The target is UPF0102 protein A2912_02570 from Candidatus Buchananbacteria.

Target sequence: MDRLSLGKIGEKYARHYLWWRGYKILTANYRKRFGEVDLICKKGRTVVFVEVKTRRGLAAGWPEEAVTPEKLEKIMAAGLSYLAESRRRSDWRIDVLSILVNDQNQPIEIKHFKDVN

Starting nanobody, numbered sequentially along the chain: QVQLVESGGGLVQAGGSLRLSCAASERTLEDYAMGWFRQAPGKEREFVAAINWILFLTDYADSVKGRFTISRDNNKNTISLQMNSLKPEDTAVYYCAAKRLRGSYRDPEYYEHWGQGTQVTVSS

Computed backbone of the complex, before any changes:
Amino acid sequence: MDRLSLGKIGEKYARHYLWWRGYKILTANYRKRFGEVDLICKKGRTVVFVEVKTRRGLAAGWPEEAVTPEKLEKIMAAGLSYLAESRRRSDWRIDVLSILVNDQNQPIEIKHFKDVN
Amino acid sequence: QVQLVESGGGLVQAGGSLRLSCAASERTLEDYAMGWFRQAPGKEREFVAAINWILFLTDYADSVKGRFTISRDNNKNTISLQMNSLKPEDTAVYYCAAKRLRGSYRDPEYYEHWGQGTQVTVSS
């Protein structure tokens, strides 16, 4: 229950953060059988596939878990399918947005890791 | 549909301080960014400060950075602009504005909702 709510809260904060930083949100929760992308956005001429990781609590700080190579490949496959379906010939990259919230679901920290692929 | 009402303007001596407030209608502002703009006689309306409602991220025009602070109070649907170390050049009508999450928060053209303005006059 908290994990479903946490995921939706994280995606809302991610959209606000990316917009504030000059990104244009193109779509959310783009799913294919072979992968999915949490957010697809545009910065300048570059289409950015964003993986959103959200965590609640203050214990131990951030998890050391990076997005695995397998997950990155699935994100890439889904993102490239988006480009093909939308007839875009843009440069692209994968970013990770890590969001820490407190017990009231207020954002404590947002870290943006650009071009992780 | 969002109604904005500014208050707190007035006359102040150079070096002094003022606090402007902007009350929004009772509707939620979670999908909004809010900002302050100002317009001096004969000049275009210019960006002063903006705040993302839910993230508390802020930005300022270079001319006010370090002297002005934008903040929000969720409980009252209010944003404030604390203006310290005021200069005669800060004399203007100050406008509160709100926009949905599209376009630049620095560009007044993207703001859908505006208050009536409040006069700030800084005497030398």

All structures and binding outcomes here come from prediction, not measurement.

Q: Round 1 tries Leu55→Gly and Arg102→Ser. The binder's Leu55, in CDR2, rests against the target's Tyr13, His16, Tyr17, Pro107 and Ile110, while Arg102, in CDR3, grazes the target's Trp19. What happens?

A: The pair is predicted to be deleterious, and the starting design remains the running best. No reliable pose emerges. Glycine probably leaves a largely hydrophobic patch uncovered, though the serine may also contribute.

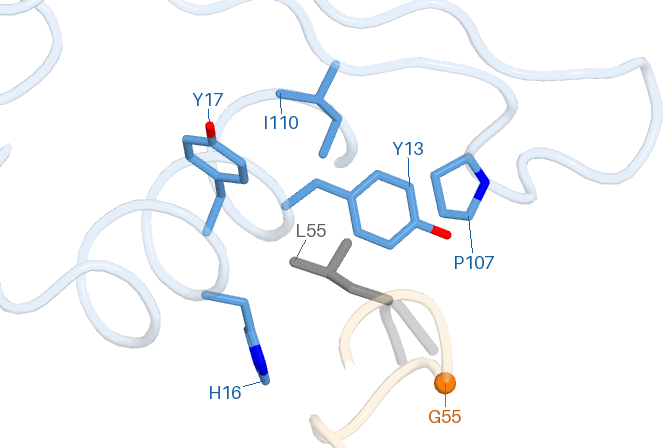
Leu55→Gly, overlaid on the earlier pose near Tyr13, His16 and Tyr17, with the old side chain gray, the new orange and target residues blue. Each close-up shows one of several predicted models, with close polar atoms joined by dashes; the discussion ignores those that don't recur across predictions.

Q: In CDR2, Leu57 leans on the target's Trp20. How does Leu57→Phe fare in round 2?

A: It ranks worse and is dropped. The model cannot place the binder with confidence. Aromatic rings can stack well, but this one may be too bulky for the space beside Trp20.

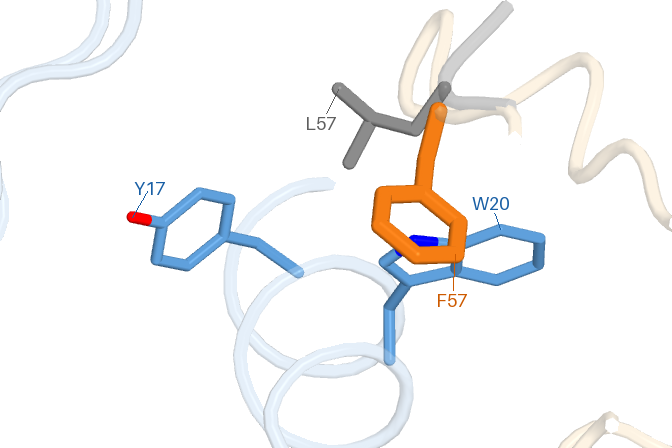
Leu57→Phe, overlaid on the earlier pose beside target Tyr17 and Trp20.

Q: Round 3 combines Asn52→Phe and Leu55→Val in CDR2. Asn52 hydrogen-bonds to the target's His16 and touches Trp20, and Leu55 covers the patch around Tyr13 and Tyr17. What follows?

A: The variant underperforms in silico and is set aside, with no dependable pose. Phenylalanine cannot make asparagine's hydrogen bond, and valine has less reach than leucine, so either could be responsible.

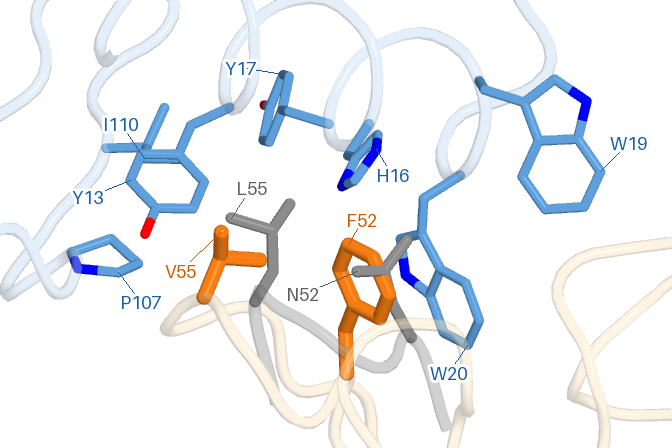
Leu55→Val and Asn52→Phe with target residues including His16, Tyr17 and Trp20.

Q: Glu30, in CDR1, forms a salt bridge with the target's Lys12 and a backbone hydrogen bond to His16. Phe56, in CDR2, has no lasting target contact. What do Glu30→Asp and Phe56→Gly do in round 4?

A: They are predicted to be beneficial and give the new running best. Asp30 keeps both interactions with a shorter acidic side chain, Gly56 makes no stable contact, and the binder's Lys99 eases off the target's Trp19. The contacts do not explain the gain or show which substitution supplies it.

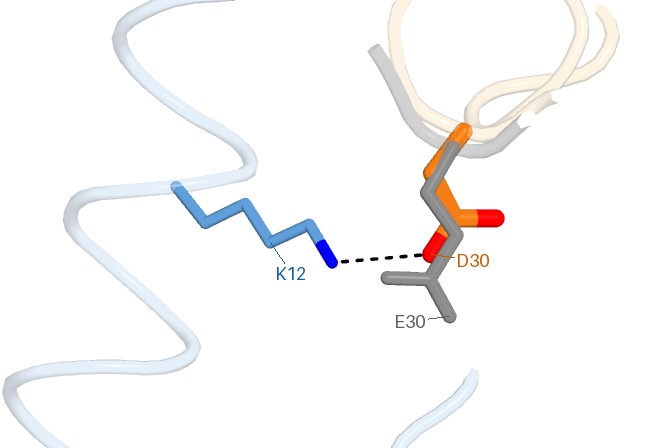
Glu30→Asp beside target Lys12.

Q: Round 5 brings Ala50→Gly in CDR2, where alanine brushes the target's Trp20, and Arg100→His in CDR3, where arginine brushes Trp19. Do such light contacts matter?

A: By the model, this variant is less likely to bind, and it is not kept. Its placement is uncertain. Added flexibility or lost charge might matter, but contacts this faint explain little.

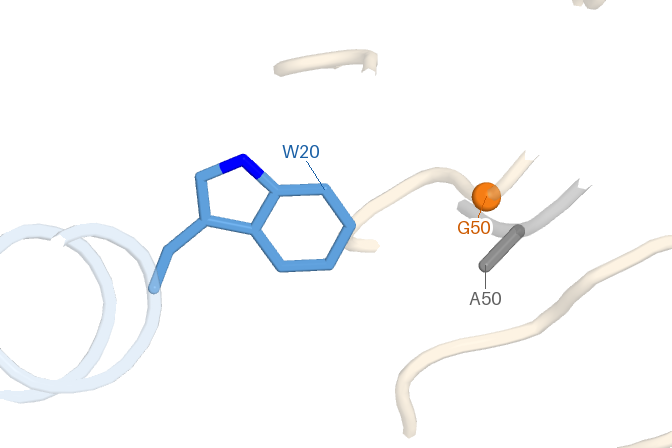
Ala50→Gly beside target Trp20.

Q: The binder's Ile54, in CDR2, lies against the target's Lys12, Tyr13 and His16, and Arg102 skims Trp19. How does round 6, Ile54→Gln with Arg102→Val, compare?

A: It ranks far worse and is discarded, yielding no trustworthy pose. A polar amide plausibly suits these rings and the lysine's hydrocarbon stem less well than isoleucine, although valine's share is unknown.

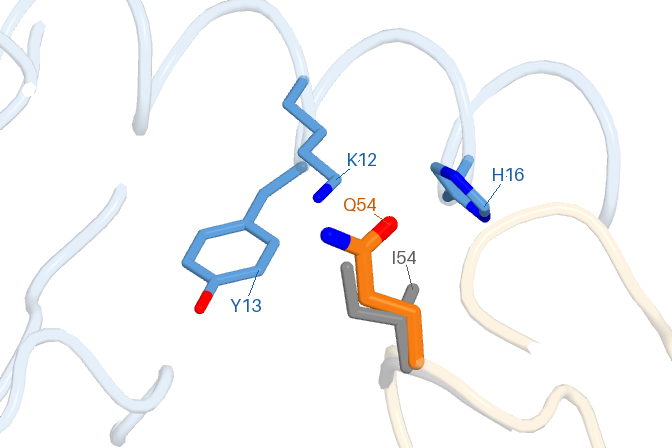
Ile54→Gln, overlaid on the earlier pose near target Lys12, Tyr13 and His16.

Q: Lys99, in CDR3, now only grazes the target's Trp19. What comes of Lys99→Met in round 7?

A: It outperforms the running best in silico and takes its place. Met99 settles against Trp19, and the binder's Asn52 picks up a hydrogen bond to His16, as seen in the starting design. Methionine is flexible like lysine but uncharged, which probably lets it lie more comfortably on the indole ring.

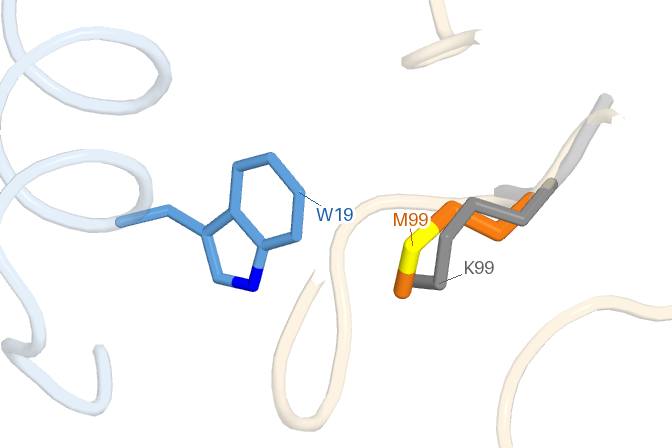
Lys99→Met beside target Trp19.

Q: Round 8 tests Ala33→Leu in CDR1 and Leu101→Phe in CDR3. Both original residues contact the target's Trp19, and Leu101 also meets His16. What does the model say?

A: The pair is predicted to be strongly deleterious and is left behind. No convincing complex forms. Two larger side chains around the same tryptophan may overcrowd it.

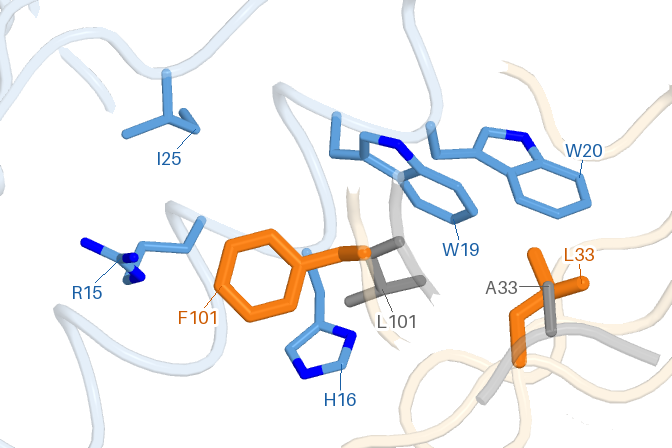
Leu101→Phe and Ala33→Leu with target residues including His16, Trp19 and Trp20.

Q: Leu55 spans the target's Tyr13, His16, Tyr17, Pro107 and Ile110, while Arg102 sits at the edge of Trp19. Where do Leu55→Phe and Arg102→Met land in round 9?

A: They rank far worse, without a reliable pose, and are rejected. Glycine, valine and phenylalanine at 55 have all appeared in losing variants, which suggests that leucine's size and shape fit this patch, though each came with a second substitution.

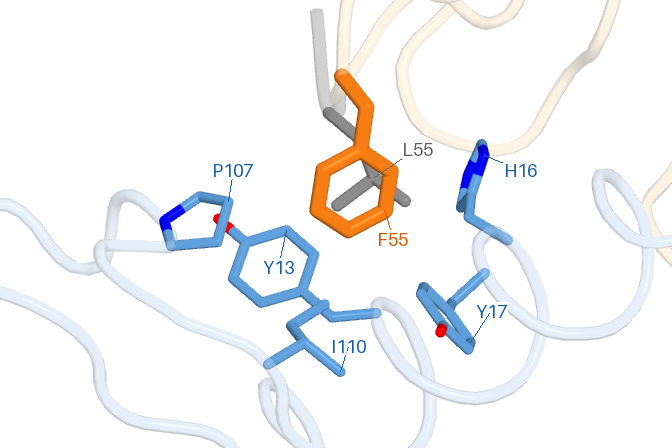
Leu55→Phe among target Tyr13, His16, Tyr17, Pro107 and Ile110.

Q: In CDR3, Tyr105 lies against the target's Trp19 and Trp20. What is the effect of Tyr105→Ile in round 10?

A: The variant underperforms in silico, so tyrosine stays. Ile105 still reaches both tryptophans, and the difference may lie in how closely a flat ring fits them compared with a branched chain.

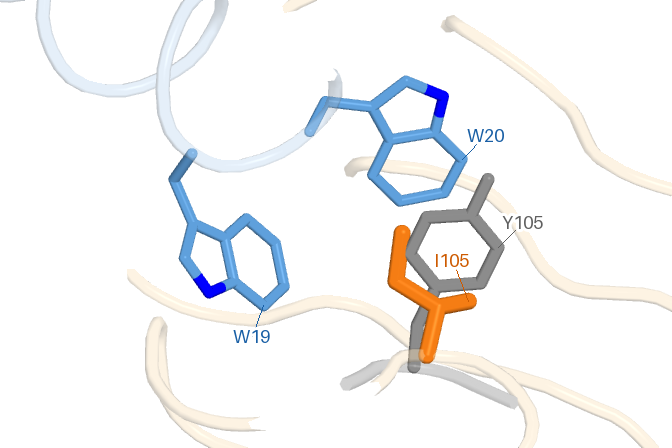
Tyr105→Ile beside target Trp19 and Trp20.

Q: Round 11 pairs Met99→Leu with Tyr105→Trp. Met99 contacts the target's Trp19, and Tyr105 contacts both Trp19 and Trp20. How does it turn out?

A: The model finds this design less likely to bind, and neither substitution is kept. Both new residues retain the old partners, so the contacts leave the decline unexplained. Hydrophobic character alone does not seem sufficient.

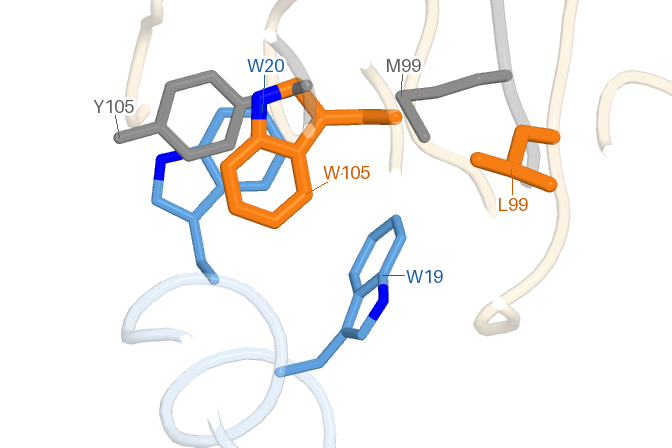
Tyr105→Trp and Met99→Leu beside target Trp19 and Trp20.

Q: Round 12 tries Tyr105→Gly, removing the ring that meets the target's Trp19 and Trp20. What is the result?

A: It is predicted to be deleterious and is not adopted. Gly105 only skims Trp20. Elsewhere on the binder, Asp30 loses its bonds to Lys12 and His16, Ala33 trades Trp19 for Trp20, Asp31 meets His16, and Ile54 reaches Pro107. Such scattered changes suggest that the tyrosine helps set the binder's orientation.

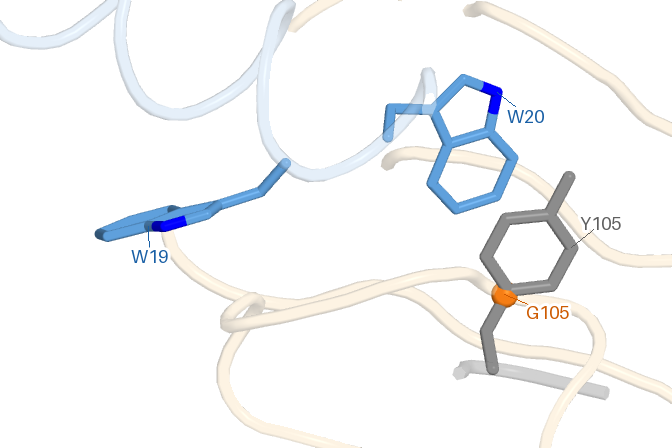
Tyr105→Gly beside target Trp19 and Trp20.

Q: Asn52 hydrogen-bonds to the target's His16 and rests on Trp20, while Arg102 has only a glancing contact with Trp19. How do Asn52→Leu and Arg102→Glu do in round 13?

A: They rank far better, and the variant becomes the running best. Leu52 gives up the hydrogen bond but nestles against His16, Trp19 and Trp20. The binder's Asp31 gains a hydrogen bond to His16, and Ala50 closes onto Trp20. Leucine plausibly fills the space among these rings well. Glu102 still only brushes Trp19, but its negative charge could suit this lysine- and arginine-rich target, so the credit cannot be assigned to either alone.

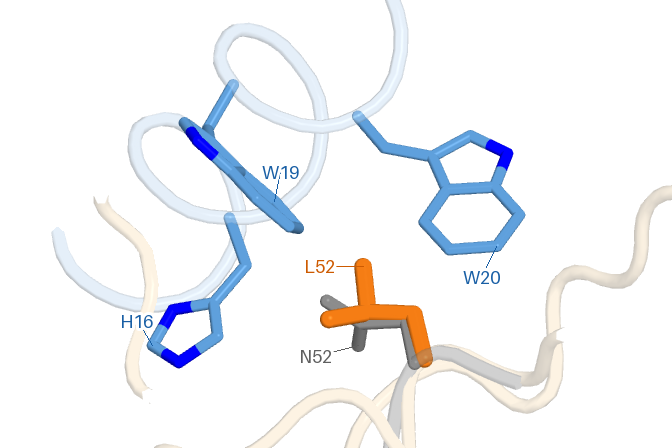
Asn52→Leu among target His16, Trp19 and Trp20.

Q: Round 14 introduces Ala50→Phe and Met99→Trp, where the current residues lie against the target's Trp20 and Trp19, respectively. What happens?

A: By the model, the variant is much less likely to bind, and it is dropped. No credible pose is found, perhaps because neither site has room for a large ring.

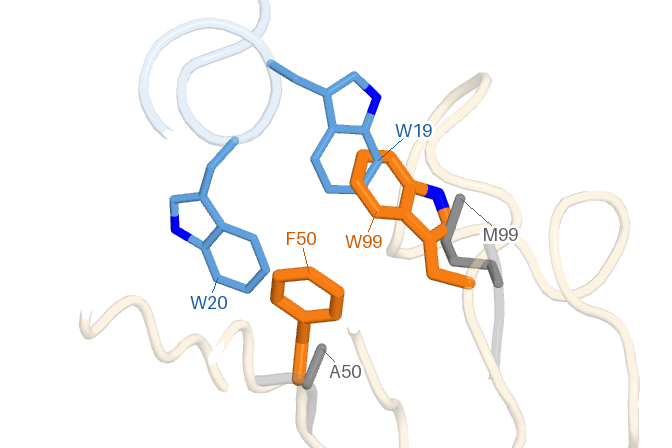
Met99→Trp and Ala50→Phe, overlaid on the earlier pose beside target Trp19 and Trp20.

Q: Leu52 touches the target's His16, Trp19 and Trp20, and Tyr105 shares the tryptophans. What do Leu52→Pro and Tyr105→Trp bring in round 15?

A: The pair underperforms badly in silico and is discarded, with the binder's position unresolved. Trp105 allowed a pose in round 11, so suspicion falls more on proline, which restricts the backbone and lacks leucine's reach.

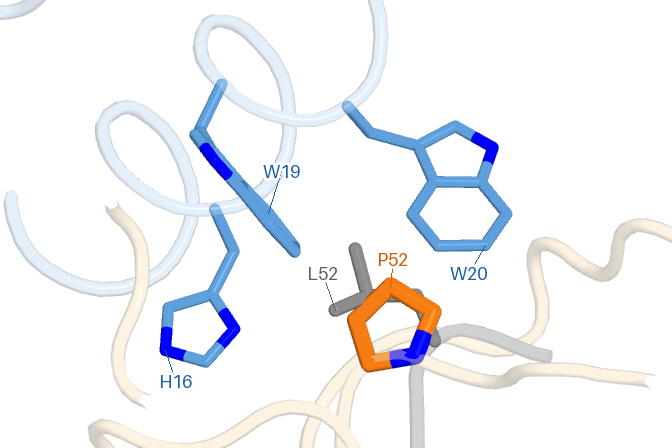
Leu52→Pro among target His16, Trp19 and Trp20.

Q: Round 16 makes Leu101→Phe and Tyr105→Lys in CDR3. Leu101 contacts the target's His16 and Trp19, and Tyr105 contacts Trp19 and Trp20. How does the variant compare?

A: It ranks worse and is not carried forward. Phe101 keeps both partners and adds a backbone hydrogen bond to Trp19. Lys105 touches Trp20 and hydrogen-bonds to its backbone, but leaves Trp19. The binder's Asp59 also meets Trp20 as Ala50 withdraws. The new hydrogen bonds may not repay the lost tyrosine packing.

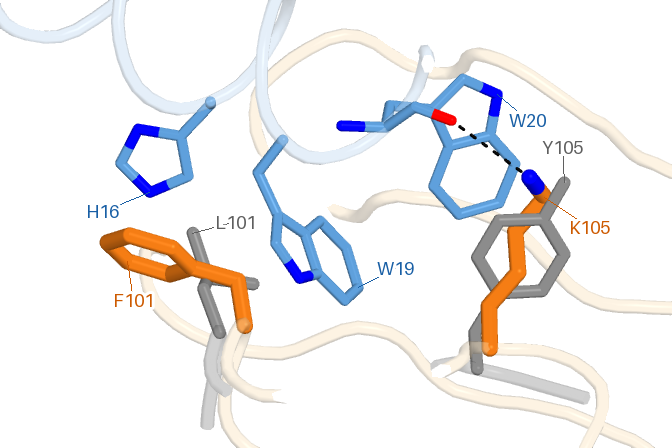
Leu101→Phe and Tyr105→Lys with target His16, Trp19 and Trp20.

Q: Leu52 and Tyr105 both press on the target's Trp19 and Trp20, with Leu52 also on His16. What follows from Leu52→Gly and Tyr105→Ala in round 17?

A: The pair is predicted to be strongly deleterious, leaving the running best unchanged. Gly52 just grazes Trp20, Ala105 just grazes Trp19, and Ala50 loses its contact with Trp20. Shrinking both residues probably hollows out the center of the interface.

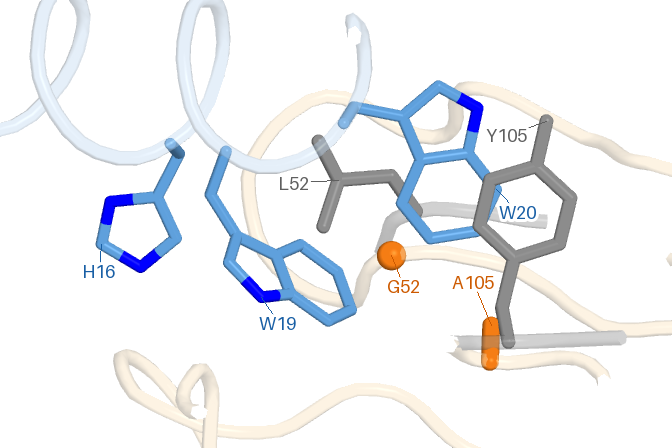
Leu52→Gly and Tyr105→Ala with target His16, Trp19 and Trp20.

The best design overall comes from round 13 and carries Glu30→Asp, Asn52→Leu, Phe56→Gly, Lys99→Met and Arg102→Glu. It ranks far better than the start, with a confidently predicted interface.

Final sequence: QVQLVESGGGLVQAGGSLRLSCAASERTLDDYAMGWFRQAPGKEREFVAAILWILGLTDYADSVKGRFTISRDNNKNTISLQMNSLKPEDTAVYYCAAMRLEGSYRDPEYYEHWGQGTQVTVSS

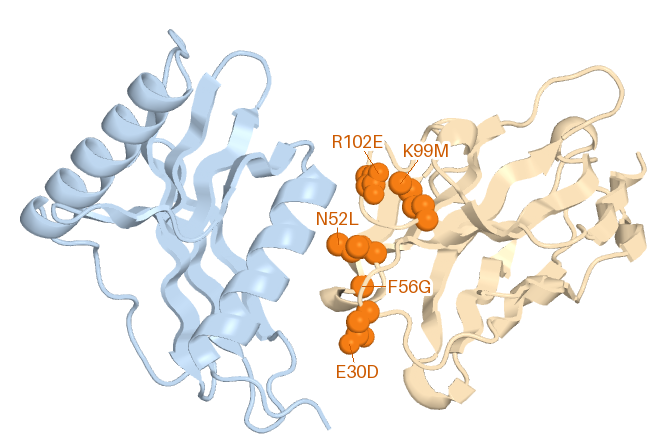
The whole final complex, with the target pale blue, the binder pale orange and side chains that differ from the start as orange spheres.

The predictions favor close hydrophobic packing on the target's helical face, centered on His16, Trp19 and Trp20. On the binder, that means leucine at 52 among those rings, methionine at 99 and leucine at 101 against Trp19, and tyrosine at 105 across both tryptophans. Ile54, Leu55 and Leu57 extend the coverage over the target's Lys12, Tyr13, Tyr17, Pro107 and Ile110, while small alanines at binder positions 33 and 50 sit close to the tryptophans.

Polar contacts complete the modelled fit: the binder's Asp31 and the backbone of Asp30 hydrogen-bond to His16, and the backbone of Gly103 to Trp19. The salt bridge to Lys12 is not among the final contacts, and Gly56 and Glu102 have no separately established benefit.

The predictions argue against phenylalanine at 57 and against isoleucine or glycine at 105, each tested alone. With less certainty, since the substitutions came in pairs, they also discourage added bulk at 33, 50, 99 or 101, a polar residue at 54, other replacements for Tyr105, and either shrinking or enlarging the leucines at 52 and 55.